Design review of a minibinder for Acinetobacter 7-cyano-7-deazaguanine synthase

The target is 7-cyano-7-deazaguanine synthase from Acinetobacter.

Target sequence: TIYLHFHRVALLLIYYSPKLYIPENGLISINPPLTPRRIGALSTRTTHPYFLQKLNILFKNIGLPVEIENPYQYKTKGEMMLECKDQSSLKKIAATTVSCGKWKRSGMQCGKCLPCLIRRASFDKYQYKDLTQYQYSHLSDVVKHANKRDDLMSMVMAIHKIRSSSNTNLWVAKSGFLPTEPNERQLIINTVLRGFKEVEEYLKKENLGINI

Starting binder sequence: NDDDDPDSPAYRERKARMQASLDRQGRSLMARLNSILDKIENDPSVTYREILRLVRDLLRDRAQNLQDTRDYMAS

Predicted complex (target, then binder):
């Protein structure tokens, strides 16, 4: 009947509403400012959940049957590694993946930039030996040179700020509006905090000679 | 030869300018997105074809912003 054909068409439209995945861990997707001078810094503004939400509203309003989604919005980098369903493949390729912005120039990941620090912490959380060849493999050497330690020290300062602050919500919101629904907002904030905790735990193990 | 020493004042100033440019691009992309939504809701003279062109330009420029960010992090 007419209603049966309409039901079939509606089911087909549901199945052919494709998703575009923007895979980014929840710390980097939010990217709160590590220090006051980094406010408004960086790339994740167009991967931020508020931007993606508005983009999806736009797609809906123009009739484009596409939805952009970050499947890792509520996951840290380490959690993404632990929850990977194909652990055998992950272990084979993990050292060959690239997170470092300097890789193109040197052919090696630097090991000291913010993405590298998050990557190194994720291997520690995953309890998997990081076989990546880094240009700066020993962070104890990085911390000793004022000209190489900016990202590392910025991360340490953020960790100290989180530890000393009872109100991190405002800080996390500086990179963009968070959802008004309280549970979703808290999930995002908690993911950011767990991401910094992974880095904190990793840096404490690295014998840096500084107070983490 | 033209590779700047990442420890030099010139390198740091260039990186700060690139960071500020990326921040402006991100704010501009958000503003353009909201403007398109406003046109859809409030401008009865706008055509569907005009909206699609604005969306295509927005998505192209977002892709460029992501590439420029990657290049910034590589410098």
């Amino acid at each position: 009947t007419i209603y049966l054909h309409f039901h079939r068409v509606a089911l087909l439209l549901i199945y052919y509403s494709p998703k575009l995945y923007i895979p980014e861990n929840g710390l980097i997707s939010i990217n709160p400012p590590l220090t006051p001078r980094r406010i408004g810094a960086l790339s994740t503004r167009t991967t931020h959940p508020y931007f993606l939400q508005k983009l999806n509203i736009l797609f809906k309003n123009i009739g484009l049957p596409v939805e952009i989604e970050n499947p890792y919005q509520y996951k840290t980098k380490g959690e993404m590694m632990l929850e990977c369903k194909d652990q055998s493949s992950l272990k084979k390729i993990a050292a060959t993946t690239v997170s470092c912005g300097k890789w193109k120039r040197s052919g090696m990941q630097c090991g000291k930039c913010l993405p590298c620090l998050i990557r190194r912490a994720s291997f520690d959380k995953y309890q998997y030996k990081d076989l990546t060849q880094y240009q700066y493999s020993h962070l104890s050497d990085v911390v000793k040179h004022a000209n190489k330690r900016d990202d590392l020290m910025s991360m340490v300062m953020a960790i100290h700020k989180i530890r000393s602050s009872s109100n991190t919500n405002l800080w996390v919101a500086k990179s963009g509006f968070l959802p008004t629904e309280p549970n979703e907002r808290q999930l995002i904030i908690n993911t950011v905090l767990r991401g910094f905790k992974e880095v904190e735990e990793y840096l404490k193990k690295e014998n840096l000679g500084i107070n983490i | 030869n033209d590779d700047d020493d990442p420890d030099s004042p010139a390198y740091r100033e260039r990186k700060a300018r690139m960071q500020a440019s990326l921040d402006r691009q991100g704010r501009s992309l958000m503003a353009r997105l909201n403007s398109i939504l406003d046109k859809i809701e409030n401008d009865p003279s706008v055509t569907y074809r005009e909206i699609l062109r604005l969306v295509r330009d927005l998505l192209r420029d977002r892709a460029q912003n992501l590439q420029d960010t990657r290049d910034y992090m590589a410098s």

All structures and outcomes here are computed, so any change in binding is a prediction and not a measurement.

The first candidate, Met30Trp, is a poorer predicted binder than the starting design. Met30, in the binder's first helix, lies against the target's Tyr50 and Phe51, whereas the tryptophan variant cannot be placed reliably. A flexible methionine can adapt to these rings, and a rigid indole may be too bulky. The starting design remains the current lead.

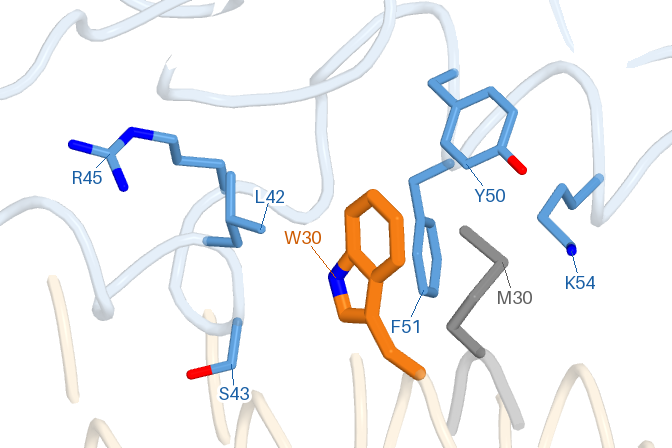
Met30Trp near target Tyr50, Phe51 and Lys54, with the old side chain in gray, the new one in orange and target residues in blue. Only one of the repeated predictions is pictured each time, with dashes for its possible hydrogen bonds; some don't hold up in repeat predictions, and the text doesn't count them.

Glu13Ala + Arg56Ala leaves computed binding about where it was. The changes remove a charged side chain from each helix, but neither position touches the target consistently before or after, which probably explains the tolerance. They are not kept.

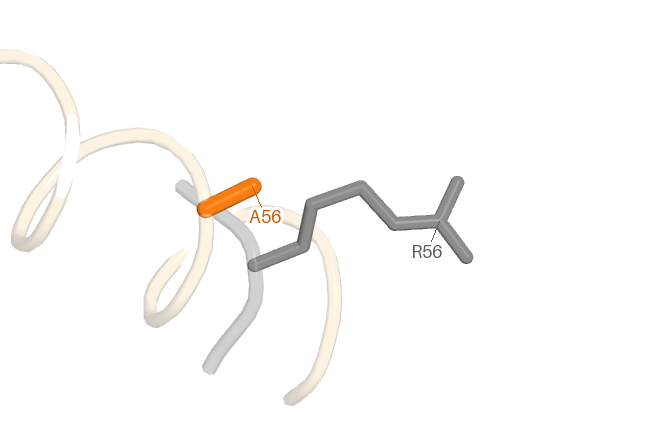
Arg56Ala, with no target residue near enough to be drawn.

With Leu29Ile + Leu37Ile, the design comes out far behind in the prediction. In the first helix, Leu29 grazes target Thr46 and Phe51, and Leu37 rests on target Ile57 and Leu58. The variant has no dependable binding position. Isoleucine branches closer to the backbone, which could spoil the fit or strain the helix, though either change might be responsible.

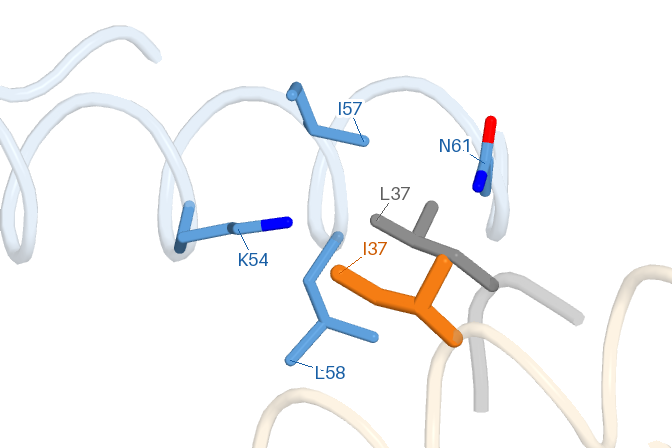
Leu37Ile beside target Lys54, Ile57, Leu58 and Asn61.

Tyr48Phe ranks worse. Tyr48, early in the second helix, leans on target Ile62 and hydrogen bonds to its backbone. Phenylalanine keeps the ring but lacks the hydroxyl, and the modelled placement becomes uncertain. That suggests the hydrogen bond helps locate this end of the starting binder.

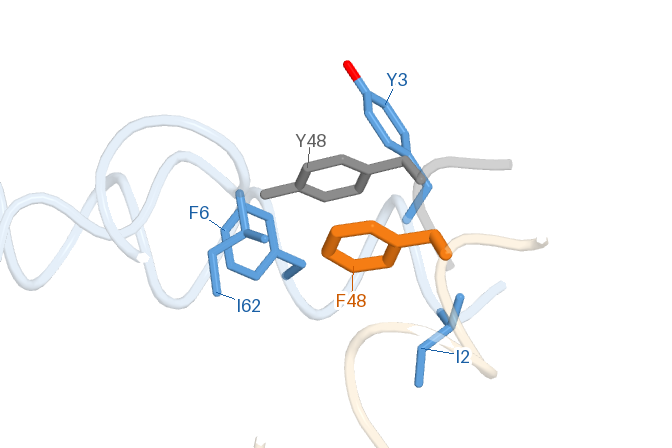
Tyr48Phe with target Ile2, Tyr3, Phe6 and Ile62.

Computed binding goes down sharply with Ile51Arg + Leu59Lys. In the second helix, Ile51 only brushes target Ile62, while Leu59 sits against target Leu55 and Phe59. No convincing complex emerges for the variant. Both changes bring positive charge to a hydrophobic surface, where shedding water is likely to be costly, but their effects cannot be separated.

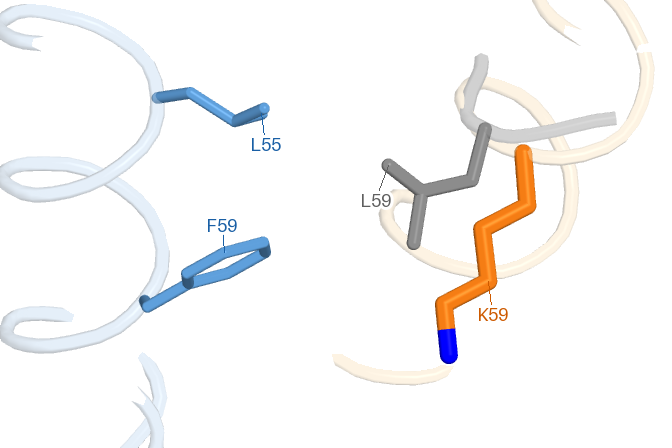
Leu59Lys near target Leu55 and Phe59, with the variant laid onto the earlier design's pose.

Asp4Glu + Leu33Met + Leu59Tyr is a much poorer predicted binder, and its position on the target is unresolved. Asp4, in the binder's opening loop, has no lasting contact to lose. Leu33 nestles among target Phe51, Lys54 and Leu55, and Leu59 meets the adjoining hydrophobic surface. Reshaping one leucine site or crowding the other with a ring seems the likelier cause, although no change is isolated.

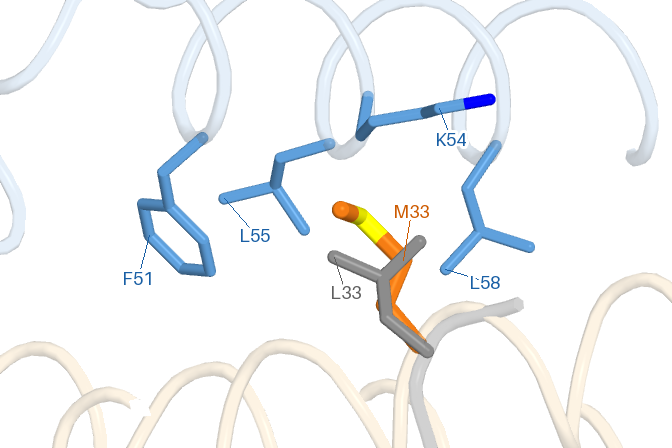
Leu33Met among target Phe51, Lys54, Leu55 and Leu58.

The modelled interface deteriorates badly with Ile51Phe. Ile51 makes only glancing contact with target Ile62, yet replacing it leaves no trustworthy pose, so the contacts do not explain the size of the loss. Both phenylalanine and the earlier arginine are larger than isoleucine, and space may be tight here, perhaps between the binder's own helices.

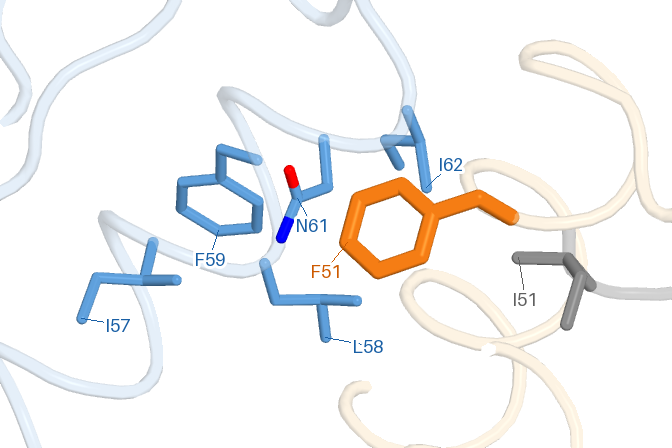
Ile51Phe near target Leu58, Asn61 and Ile62, with the variant laid onto the earlier design's pose.

Leu66Tyr comes out ahead in the prediction and becomes the current lead. Leu66, in the second helix, skims target Thr46 and Thr47. Tyrosine lies against Thr47 and hydrogen bonds to target Glu24, so a longer side chain with a polar tip appears to suit this loop region. The binder also shifts, bringing its Asp23 against target Ala41, and some of the gain may come from that movement.

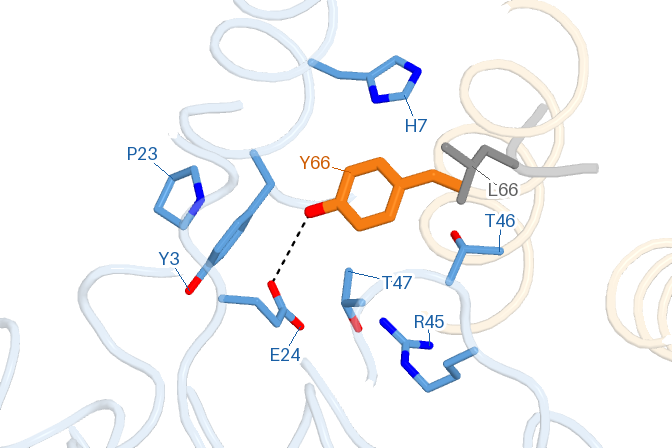
Leu66Tyr with target Glu24, Thr46 and Thr47.

Pro6Glu + Ser75Asp ranks level with the current lead and is set aside. In the opening loop, position 6 trades a faint contact with target Tyr136 for equally faint ones with Lys102, Lys112, Asn147 and Lys148. The binder's terminal residue loses its slight touch on target Lys112. The pose moves, separating binder Asp23 from target Ala41 and binder Leu59 from target Leu55. Neither added acid forms a salt bridge, despite the nearby lysines.

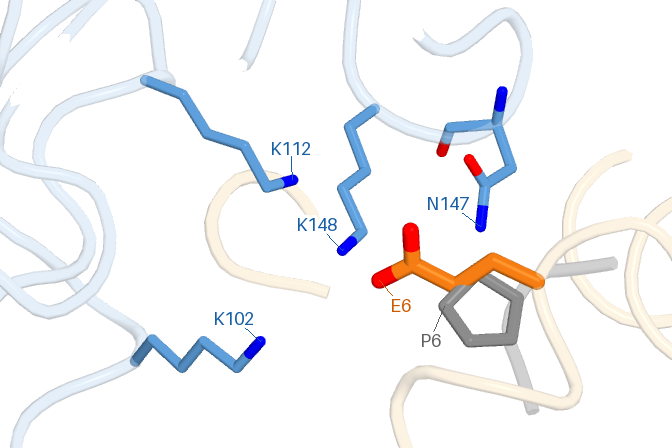
Pro6Glu near target Lys102, Lys112, Asn147 and Lys148, with the old binder laid onto the new pose.

The modelled interface improves with Pro6Ser + Arg62Trp, and both changes enter the current lead. Ser6 merely grazes target Asn147. In the second helix, Arg62 lay against target Thr46 and Phe51 and hydrogen bonded to the Thr46 backbone. Trp62 preserves all of this and also reaches target Ile22, Leu55 and Ile68. As the pose adjusts, binder Asn65 gains a hydrogen bond to Thr46 and binder Leu59 leaves Leu55. An indole can fill a hydrophobic pocket while still donating a hydrogen bond, making it the plausible source of the gain, though it is not tested alone.

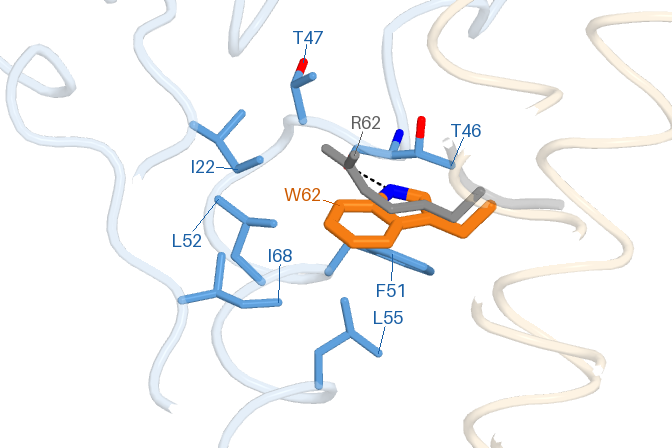
Arg62Trp among target Ile22, Thr46, Phe51, Leu55 and Ile68.

Thr69Arg makes no clear difference to computed binding and is not adopted. Thr69, late in the second helix, has no consistent partner. Arginine reaches target Ile28, Asn31 and Thr47 but touches them only lightly, while binder Ala74 loses contact with target Gly101. In this setting the extra length finds no firm interaction.

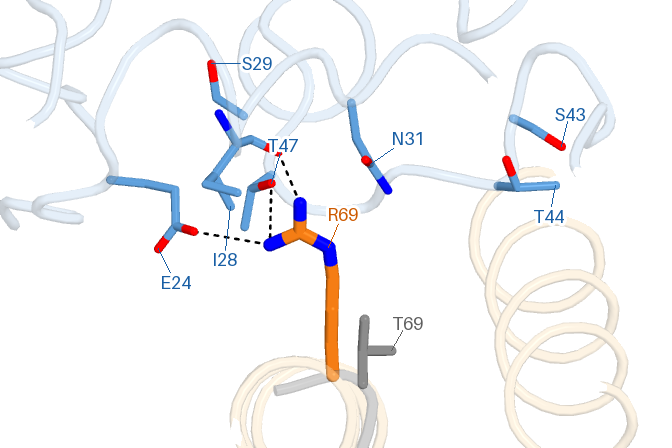
Thr69Arg near target Glu24, Ile28, Asn31 and Thr47.

Val55Ala ranks about the same, so valine stays. Val55, in the second helix, covers target Leu58 and Ile62. Alanine retains only Leu58, which binder Ile36 no longer contacts. Farther away, binder Asp5 forms a salt bridge with target Arg105, Asp7 hydrogen bonds to target Tyr136, and Arg12 settles against target Asn147. These gains may offset the lost packing.

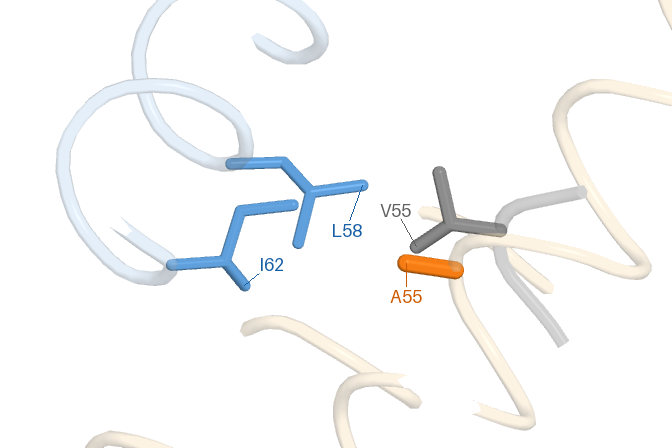
Val55Ala facing target Leu58 and Ile62.

For Ile40Val + Leu59Val, the prediction is essentially unchanged, and the current lead stands. At the end of the first helix, Val40 rests on target Ile62, where Ile40 only brushed Leu58, Asn61 and Ile62. Val59 keeps the leucine's contact with target Phe59. Taken with the lysine and tyrosine variants, this suggests that position 59 suits a modest aliphatic side chain, though each was tested alongside other changes.

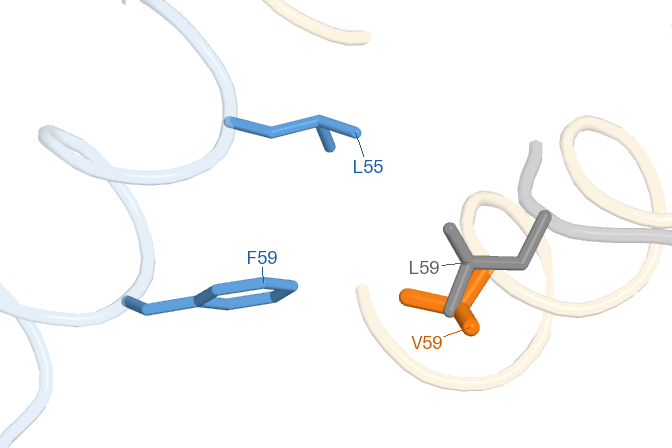
Leu59Val beside target Leu55 and Phe59.

Asp5Thr + Tyr66Asn comes out even and is not carried forward. Binder position 5 loses a marginal contact with target Asn147. Tyr66, which by now lies against target Ile22 and Thr47, gives way to an asparagine that hydrogen bonds to target Thr46. Binder Met30 gains target Thr44, and Ala74 loses target Gly101. The ring that helped earlier seems replaceable now that Trp62 is present.

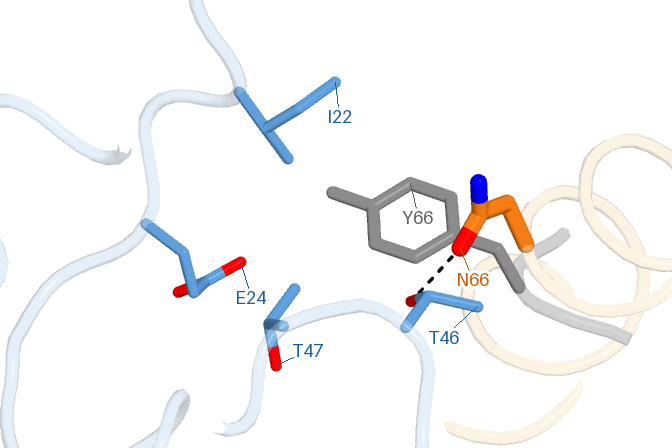
Tyr66Asn with target Ile22, Glu24, Thr46 and Thr47.

Computed binding holds steady with Asp3Asn + Met30Leu + Asp71Gln, leaving the current lead in place. Asn3 turns loose loop contacts into a hydrogen bond with target Lys148, and position 71 still only skims target Gly101. Binder Arg12 engages target Asn147, while Ala74 loses Gly101. Leu30 meets target Tyr50 and Phe51 just as methionine does, supporting the idea that tryptophan was too large there.

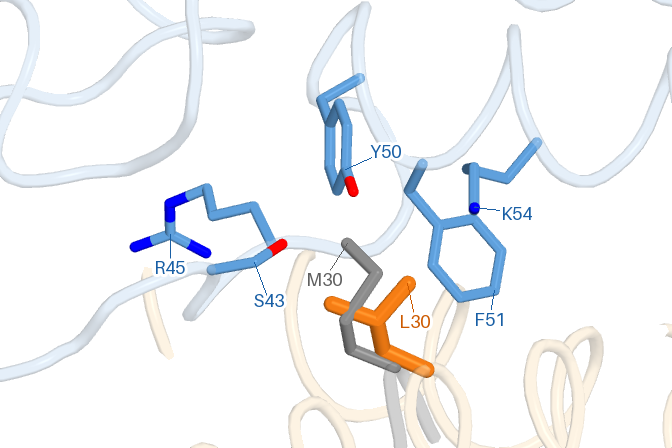
Met30Leu near target Tyr50, Phe51 and Lys54.

Arg12Asp + Tyr66Leu + Thr69Arg is a far better predicted binder and becomes the current lead. In the first helix, Arg12 only grazed target Asn147, whereas Asp12 forms a salt bridge with target Lys112 and a hydrogen bond to target Tyr136. The restored Leu66 touches target Ile22 and Thr47 more lightly than tyrosine did. Unlike Thr69, Arg69 is well engaged, forming a salt bridge with target Glu24, hydrogen bonding to Thr47 and the Ser43 backbone, and lying against Thr47. The binder shifts, bringing its Tyr11 and Lys15 onto target Cys110, while its Asp7, Ile36 and Leu37 lose target Asn147, Leu58 and Ile57, respectively.

Since Thr69Arg alone was neutral, the gain needs at least one of the other changes. The smaller Leu66 may give arginine access to Glu24, and Asp12 may steady the new pose, but their shares are unknown.

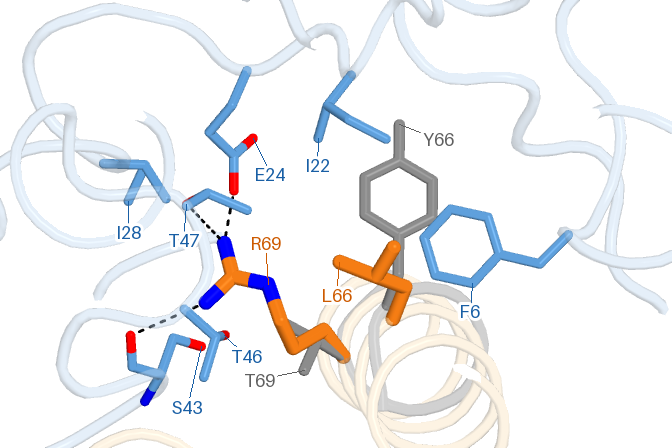
Thr69Arg and Tyr66Leu near target Ile22, Glu24, Ser43 and Thr47, with the old binder laid onto the new pose.

This candidate is the best overall, ranking far better than the start with a confidently modelled interface. Its net changes are Pro6Ser + Arg12Asp + Arg62Trp + Thr69Arg.

Final binder sequence: NDDDDSDSPAYDERKARMQASLDRQGRSLMARLNSILDKIENDPSVTYREILRLVRDLLRDWAQNLQDRRDYMAS

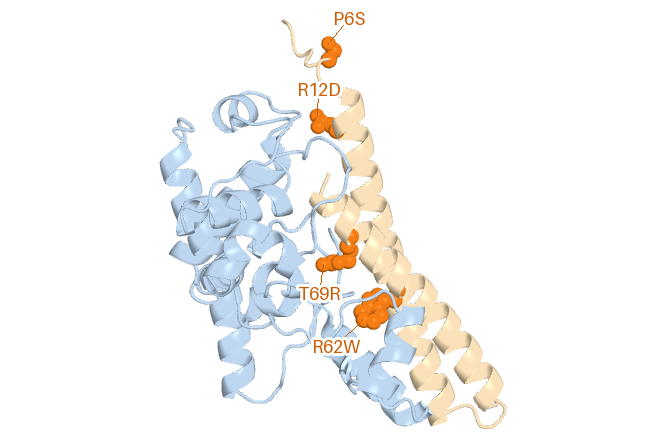
The final complex, with the target in pale blue, the binder in pale orange and side chains that differ from the start as orange spheres.

The predictions favor a binder that covers the target's helical face at Phe51, Leu55, Leu58, Phe59 and Ile62 with medium-sized aliphatic side chains. Binder Leu29, Met30, Leu33, Leu37, Leu52, Val55 and Leu59 supply that cover, and Asn34 adds a hydrogen bond to target Lys54. Leucine at 30, alanine at 55 and valine at 59 appear tolerated. The place for a large ring is position 62, where tryptophan reaches target Ile22 and Ile68 while bonding to the Thr46 backbone.

Around this core, the predictions favor specifically paired charges: an acid at binder position 12 for target Lys112, and arginine at 69 for target Glu24, together with leucine at 66. Binder Asn65 bonds to target Thr46, and Tyr11 and Lys15 meet target Cys110.

The predictions argue against bulky rings at binder positions 30 and 51, and against removing the Tyr48 hydroxyl, at least in the starting pose. Combined changes also counsel caution over charge at 51 or 59, tyrosine at 59, and replacing the leucines at 29, 33 and 37. Charges that sit near the target without finding a partner bring no predicted benefit.